The target is a putative 4-carboxymuconolactone decarboxylase from Bacillales. Its binding site is a helical surface, where a stretch of mostly hydrophobic side chains is bordered by polar and charged ones.

Target sequence: MQIHDDTYNKGMEILKKIDSEHYQSIVDSFKDTVAPDLGQLAVEFNYGQIFSRPGLDLKSRLLATVAGLTAMGNTQQLRFYINGALNLGWTEEEIVECMMQMLIYAGFPVALNSILTVAAEVFAERKTKSNKGGSE

The starting design was an 89-residue minibinder with four helices: SFQSYEEFAKLDGSQEGHQEYMKKLYRALDAFDKLLKIYLAYNPDDAVNRQMLEMFKDFKANYDKYYNDAEAAAAFLIKLLAFLQENQQ

Co-folded model of the target and the binder:
């Protein structure tokens, strides 16, 4: 018996492409909250219906998401999507250029804060893991 | 924010790691400095961005200190990040 519909399953496939290691934790983070259904709704709507749309490829959608979150100052979600953008093949330099583009619209403090707190931390963590692992 | 730099230093832990981070920070702040000056030419009454420019000037004028002294660099970053967070939107 099917517990989840095709939209949910499509959303989980998209989310796995963004972060194959931690994709399940997004759904699981809502299970013990006051709004346990939000994880399923986010998977269905965000990933199953918006991120999956054919008119723009997933890699480009990730960079657009980094731009939007930078402009909003949403540093909590930004960490996940900077990691996702790197996983999908964007370089550190390209991600920083995207965030700097937001200076025009959101101002200097929010863009610089996002770069110096979130992006810098993600880049450092990935470099440390690569050095300690010694393999690809 | 202070946590972000401290986490990086703990992960790398070396003087070389600190100095590499300082080089990247200098390049970022120098790029922002140039853009900020252009912006302020058209928006001279923006007090927040004028204060930010003074903080960049301080960093650049004292770069050798921050490059060689992780505690001084951390103190600067705490001040900068607190300022940015207080003034974003």
């Amino acid at each position: 018996m099917q517990i989840h519909d095709d939209t949910y399953n499509k959303g989980m496939e998209i989310l796995k492409k963004i972060d194959s290691e931690h994709y399940q934790s997004i759904v699981d983070s809502f299970k013990d909250t006051v709004a346990p259904d939000l994880g399923q709704l986010a998977v269905e709507f965000n990933y199953g219906q918006i991120f999956s749309r054919p008119g723009l490829d997933l890699k480009s959608r990730l960079l657009a998401t980094v731009a939007g979150l930078t402009a909003m100052g949403n540093t909590q979600q930004l960490r996940f999507y900077i990691n996702g953008a790197l996983n999908l093949g964007w370089t550190e330099e390209e991600i920083v250029e995207c965030m700097m583009q937001m200076l025009i619209y959101a101002g200097f403090p929010v863009a610089l804060n996002s770069i110096l707190t979130v992006a810098a931390e993600v880049f450092a963590e990935r470099k440390t893991k690569s050095n300690k692992g010694g393999s690809e | 924010s202070f946590q972000s730099y401290e986490e990086f230093a703990k992960l790398d832990g070396s003087q070389e790691g600190h100095q590499e981070y300082m080089k990247k920070l200098y390049r970022a702040l120098d790029a922002f400095d140039k853009l900020l000056k252009i912006y302020l030419a058209y928006n001279p009454d923006d007090a927040v961005n004028r204060q930010m420019l003074e903080m960049f000037k301080d960093f650049k004028a004292n770069y050798d200190k921050y490059y060689n002294d992780a505690e001084a660099a951390a103190a600067f970053l705490i001040k900068l990040l607190a300022f940015l967070q207080e003034n974003q939107q």

All structures here were modelled, and each edit's effect on binding was judged by computation, with nothing measured in the lab. In the starting model, binder helix 2 lay along the target's F108, L112 and L116, helix 3 met F108, P109 and L112, and helix 4 ran past P109, N113 and T117. Edits always refer to the binder.

## Trial 1: D12V/L81K

Together, D12V and L81K greatly improved predicted binding over the starting design. In binder helix 1, D12 had no stable partner, whereas V12 formed a backbone hydrogen bond with the target's T128. In helix 4, L81 had rested against the target's L116 and T117. Lysine kept the T117 contact and added a salt bridge to E121, pairing its charged tip with an acidic part of the site.

The binder's F2 and L11 also engaged the target, while its Q85 lost hold of the target's N113, and its K24 no longer sat near the like-charged target residue K127. Neither edit was tested alone, so the gain belongs to the pair. Both were carried forward.

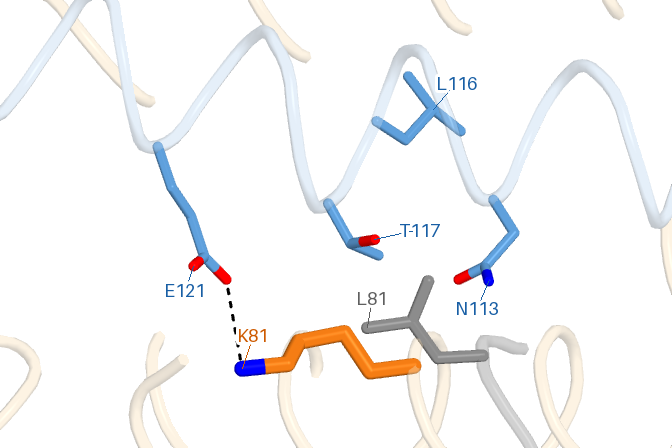
Close-up of L81K near target residues N113, L116, T117 and E121, with the old side chain in gray, the new one in orange and the target's residues in blue. Throughout, dashed lines are the polar contacts of just the one model drawn; the text counts only contacts that most of the models share.

## Trial 2: K24M

K24M left predicted binding essentially unchanged from the best design so far. This helix 2 lysine had been forming a salt bridge with the target's E92, and methionine instead leaned against the target's A120. Trading a charge pair for a small hydrophobic contact may have been a roughly even exchange. K24 stayed.

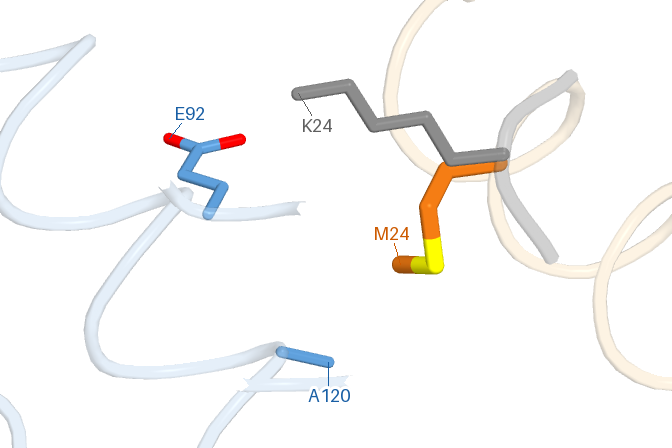
K24M, shown with the target's E92 and A120.

## Trial 3: L11I

The predicted effect of L11I was neutral. In helix 1, leucine had touched the target's E121, A124 and E125 and made a backbone hydrogen bond to T128. Isoleucine preserved everything except the A124 contact. The two side chains are equal in size, and a backbone bond does not directly involve either, which probably explains the tolerance. The edit was not kept.

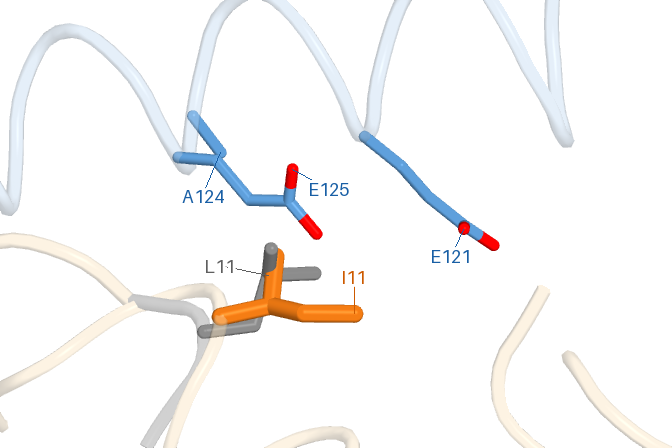
L11I beside target residues E121, A124 and E125.

## Trial 4: L84Q

With L84Q, the design was expected to be a much weaker binder. L84, in helix 4, had sat against the target's L112 and N113, but glutamine retained only N113. Nearby, the binder's N49 and M52 lost contact with the target's F108. The likely problem was a polar amide placed against a hydrophobic surface, where it would give up water with little compensation. Leucine was retained.

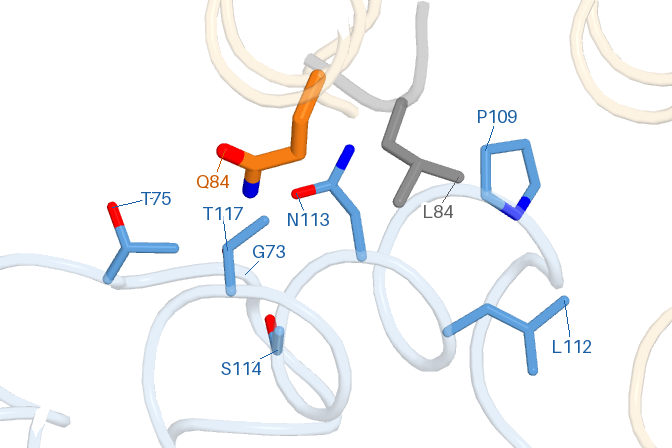
L84Q and surrounding target residues, including P109, L112, N113 and T117.

## Trial 5: Y21L/L80F

The Y21L/L80F variant underperformed the best design so far by a wide margin in silico. In helix 2, Y21 had covered the target's A120 and A124, while the shorter leucine only grazed A120. In helix 4, phenylalanine at position 80 made fuller contact with the target's L116 than leucine had.

Alanines leave a flat patch on a helix that suits an aromatic ring, so losing the tyrosine is a plausible cause. Crowding by F80 is also possible, and this trial could not separate the two. Both edits were dropped.

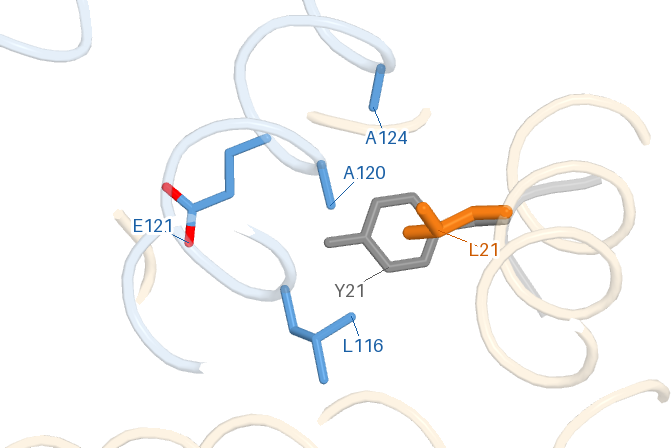
Y21L facing the target's L116, A120, E121 and A124.

## Trial 6: L29H

L29H was computed to be unfavorable. Both residues contacted the target's L116 from helix 2, and the binder's F56 gained a contact there too, so no lost interaction explains the result. Chemistry may: histidine's polar ring is a poorer match for a target leucine than another aliphatic side chain is. L29 remained in place.

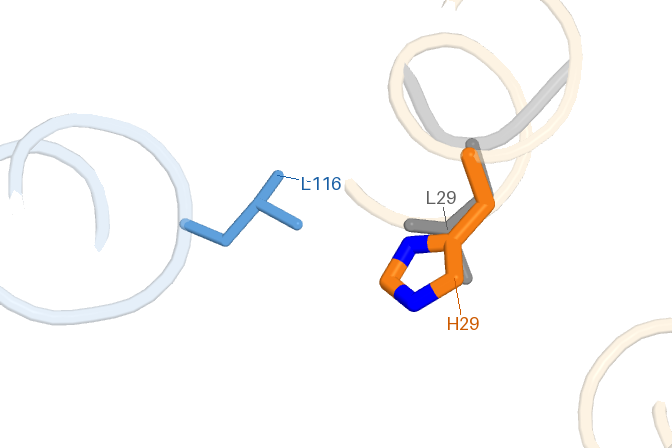
L29H next to the target's L116.

## Trial 7: L25I

L25I outperformed the best design so far in silico. Leucine at this helix 2 position had only brushed the target's L116, and isoleucine made similarly faint contact with L116 and A120. Meanwhile, the binder's E20 lost its salt bridge to the target's K127, and the binder's Q88 lost its hydrogen bond to the target's N113.

These contacts do not account for the gain. Isoleucine branches closer to the backbone and may have changed how the helix settled. The edit was carried forward.

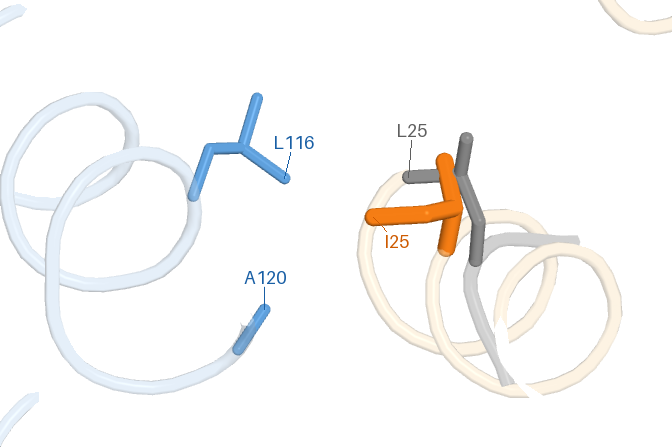
L25I with target residues L116 and A120.

## Trial 8: K81N

Predicted binding was reduced by K81N. Asparagine still touched the target's T117, but the salt bridge to E121 disappeared, as did a hydrogen bond from the binder's S1 to that same glutamate. Asparagine is both uncharged and shorter than lysine, and it is less comfortable in a helix, so the missing salt bridge was not necessarily the cause. K81 was kept.

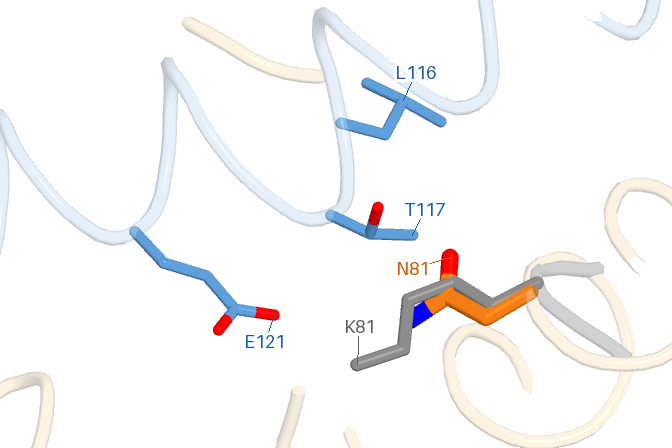
K81N alongside the target's L116, T117 and E121.

## Trial 9: L36I

L36I made no appreciable difference to predicted binding. From helix 2, either side chain lay against the target's F108, suggesting that the ring could accept both aliphatic shapes. The binder's E20 and Q88 recovered the polar bonds lost in trial 7, with no evident benefit. The design continued with L36.

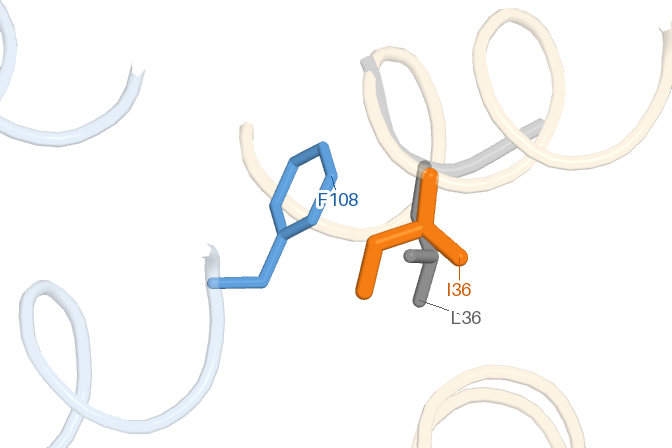
L36I and the target's F108.

## Trial 10: N87V

N87V performed on a par with the best design so far in silico. At the end of helix 4, N87 had only skimmed the target's P109. Valine made firmer contact, as might be expected of a nonpolar side chain beside a proline ring. That contact may have been too peripheral to matter, and the edit was set aside.

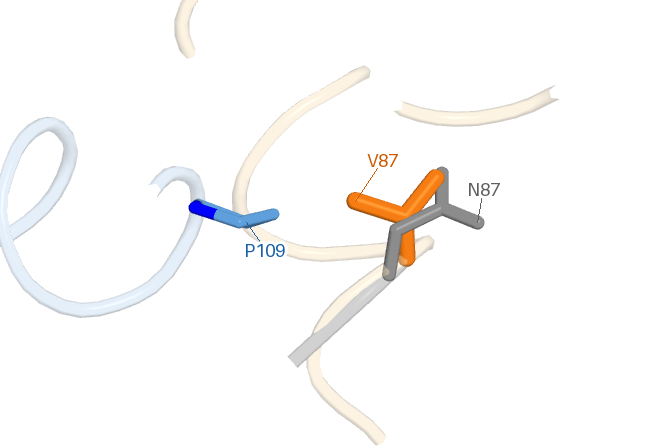
N87V near the target's P109.

## Trial 11: L84F

The predicted effect of L84F was strongly negative. Phenylalanine kept leucine's contacts with the target's P109, L112 and N113 and extended to L116 and T117. However, the binder's L29 shifted from the target's L112 to L116, and the binder's F32 gained L116 while losing L103.

The larger ring probably disturbed the fit of its neighbors, so touching more of the target did not help. Together with L84Q, this suggested that position 84 was sensitive to both size and polarity. L84 stayed.

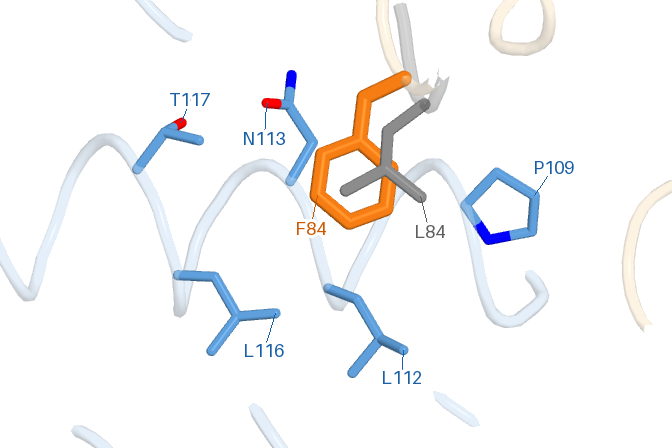
L84F among target residues P109, L112, N113, L116 and T117.

## Trial 12: N87L

With N87L, predicted binding was about the same. Leucine turned asparagine's glancing contact with the target's P109 into a closer one, while the binder's N49 lost touch with the target's F108. As with valine, added hydrophobic surface at this helix end seemed to offer little, and the edit was not adopted.

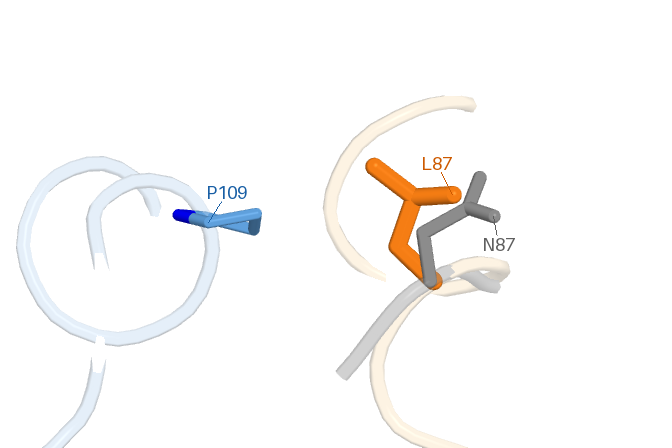
N87L beside the target's P109.

## Trial 13: A28I

A28I was expected to give a stronger binder. The small alanine in helix 2 had made no lasting contact with the target, whereas isoleucine reached the target's I115. It plausibly filled spare room over a hydrophobic patch.

Elsewhere, the binder's L35 met the target's M100, and the binder's F2 formed a backbone hydrogen bond with the target's E121. The salt bridge from binder E20 to target K127 also returned, though it had done so in neutral trials too and was unlikely to be the main cause. A28I was carried forward.

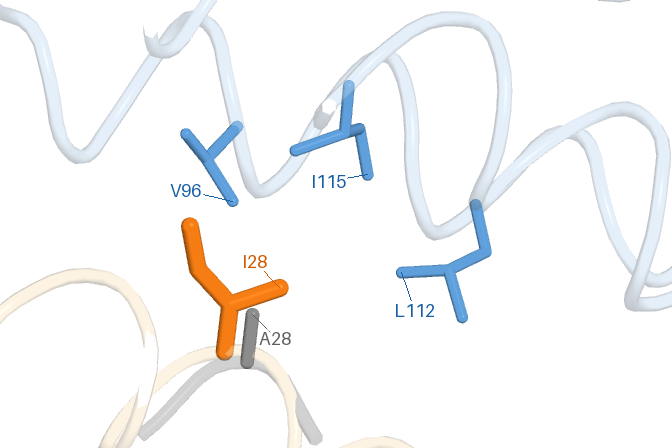
A28I with the target's V96, L112 and I115.

## Trial 14: R27L/Q85F

The combination R27L/Q85F was computed to be neutral. In helix 2, R27 had formed a salt bridge with the target's E93, and leucine found no consistent partner. In helix 4, Q85 had hydrogen-bonded to the target's N113, which phenylalanine hardly reached.

The binder's Q88 picked up a hydrogen bond to that asparagine, perhaps compensating. The original polar contacts appeared dispensable in this pairing, although the separate effects of the edits were unknown. Neither was kept.

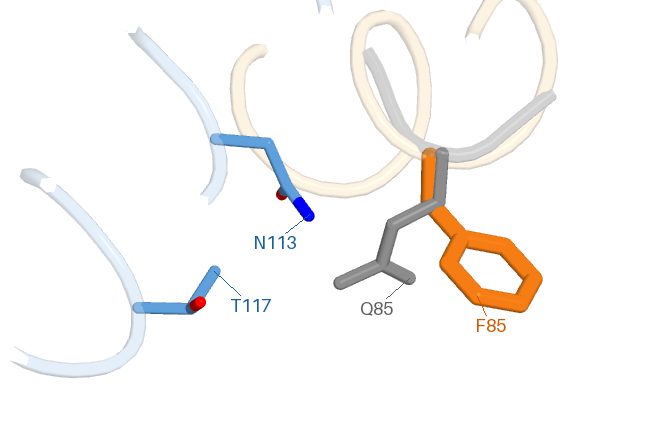
Q85F near target residues N113 and T117.

## Trial 15: K81Q

K81Q left predicted binding effectively unchanged. Lysine had lain against the target's L116 and T117 and paired with E121, while glutamine kept only T117. The salt bridge therefore seemed optional. Glutamine's greater length or better fit to a helix may explain why it fared differently from asparagine, though trial 8 was run before A28I was present. Lysine stayed.

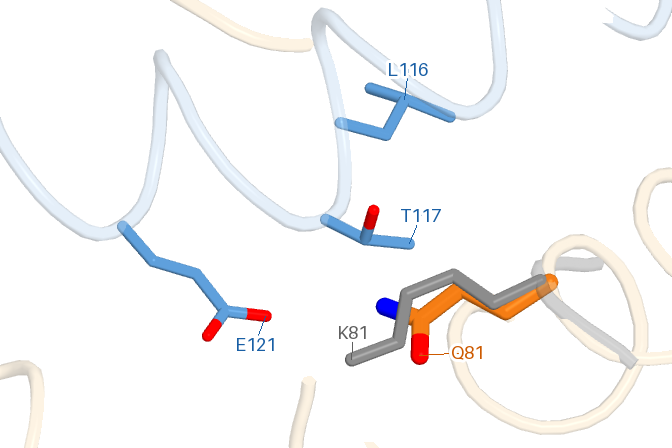
K81Q shown with the target's L116, T117 and E121.

## Trial 16: N87H

N87H had no clear predicted effect. Histidine, like asparagine, made only marginal contact with the target's P109, and the other contacts held steady. This fitted the picture of a permissive position at the rim of the interface. N87 was retained.

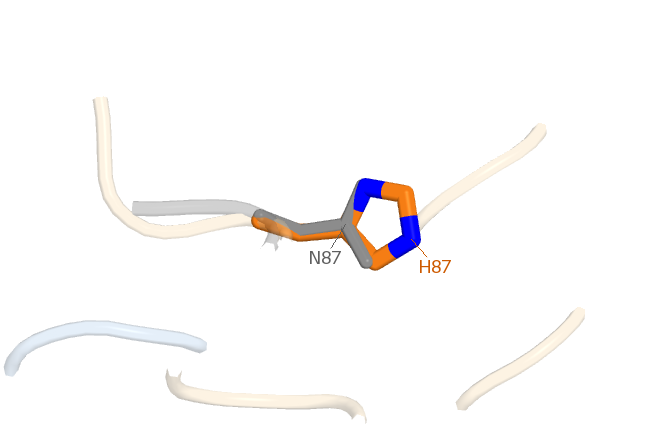
N87H, with no target residue close enough to be drawn.

## Trial 17: K81R

In silico, K81R roughly matched the best design so far. Arginine preserved the positive charge and the contact with the target's T117, but it neither bridged to E121 nor kept the L116 contact. Like glutamine, it suggested that a long, helix-friendly side chain mattered more here than a particular charge pair. The edit was not carried forward.

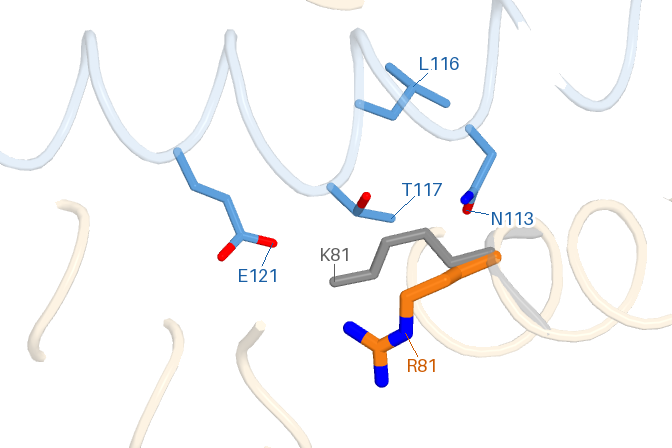
K81R among the target's N113, L116, T117 and E121.

## The final design

The best design overall came from trial 13 and carried D12V/L25I/A28I/L81K. Its predicted binding was far better than that of the start, and its interface was modelled with confidence.

Final sequence: SFQSYEEFAKLVGSQEGHQEYMKKIYRILDAFDKLLKIYLAYNPDDAVNRQMLEMFKDFKANYDKYYNDAEAAAAFLIKLKAFLQENQQ

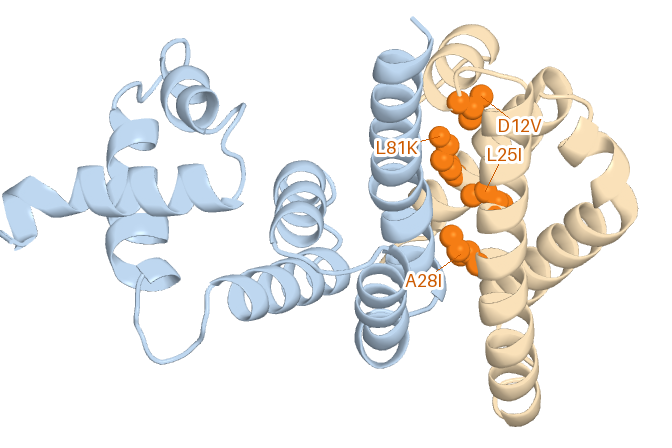
The whole final complex, with the target in pale blue, the binder in pale orange and the side chains that differ from the start as orange spheres.

## What this target wants from a binder

The predictions favor a closely fitted hydrophobic center over the target's F108, P109, L112, I115 and L116. On the binder, that means leucine at 84 and 29, isoleucine at 28 to reach the target's I115, and either of the two at 36. Isoleucine is also preferred at 25, for reasons the contacts leave unclear. The binder's F32 spans much of this patch in the model, though it was never varied.

Toward the charged end of the site, the predictions favor binder V12 and K81, whose benefit was seen only as a pair. Glutamine or arginine can also serve at 81. Keeping binder Y21 over the target's A120 and A124, along with binder L80, is the safer choice, since changing them together was very costly. Binder positions 11, 24 and 87 tolerated the edits tried, as did 27 and 85 jointly.

The changes to avoid, by these predictions, are polar side chains at binder positions 29 and 84, a bulky ring at 84 and a short asparagine at 81. Matching size and hydrophobic character at the center appears to matter more than adding contacts around the rim.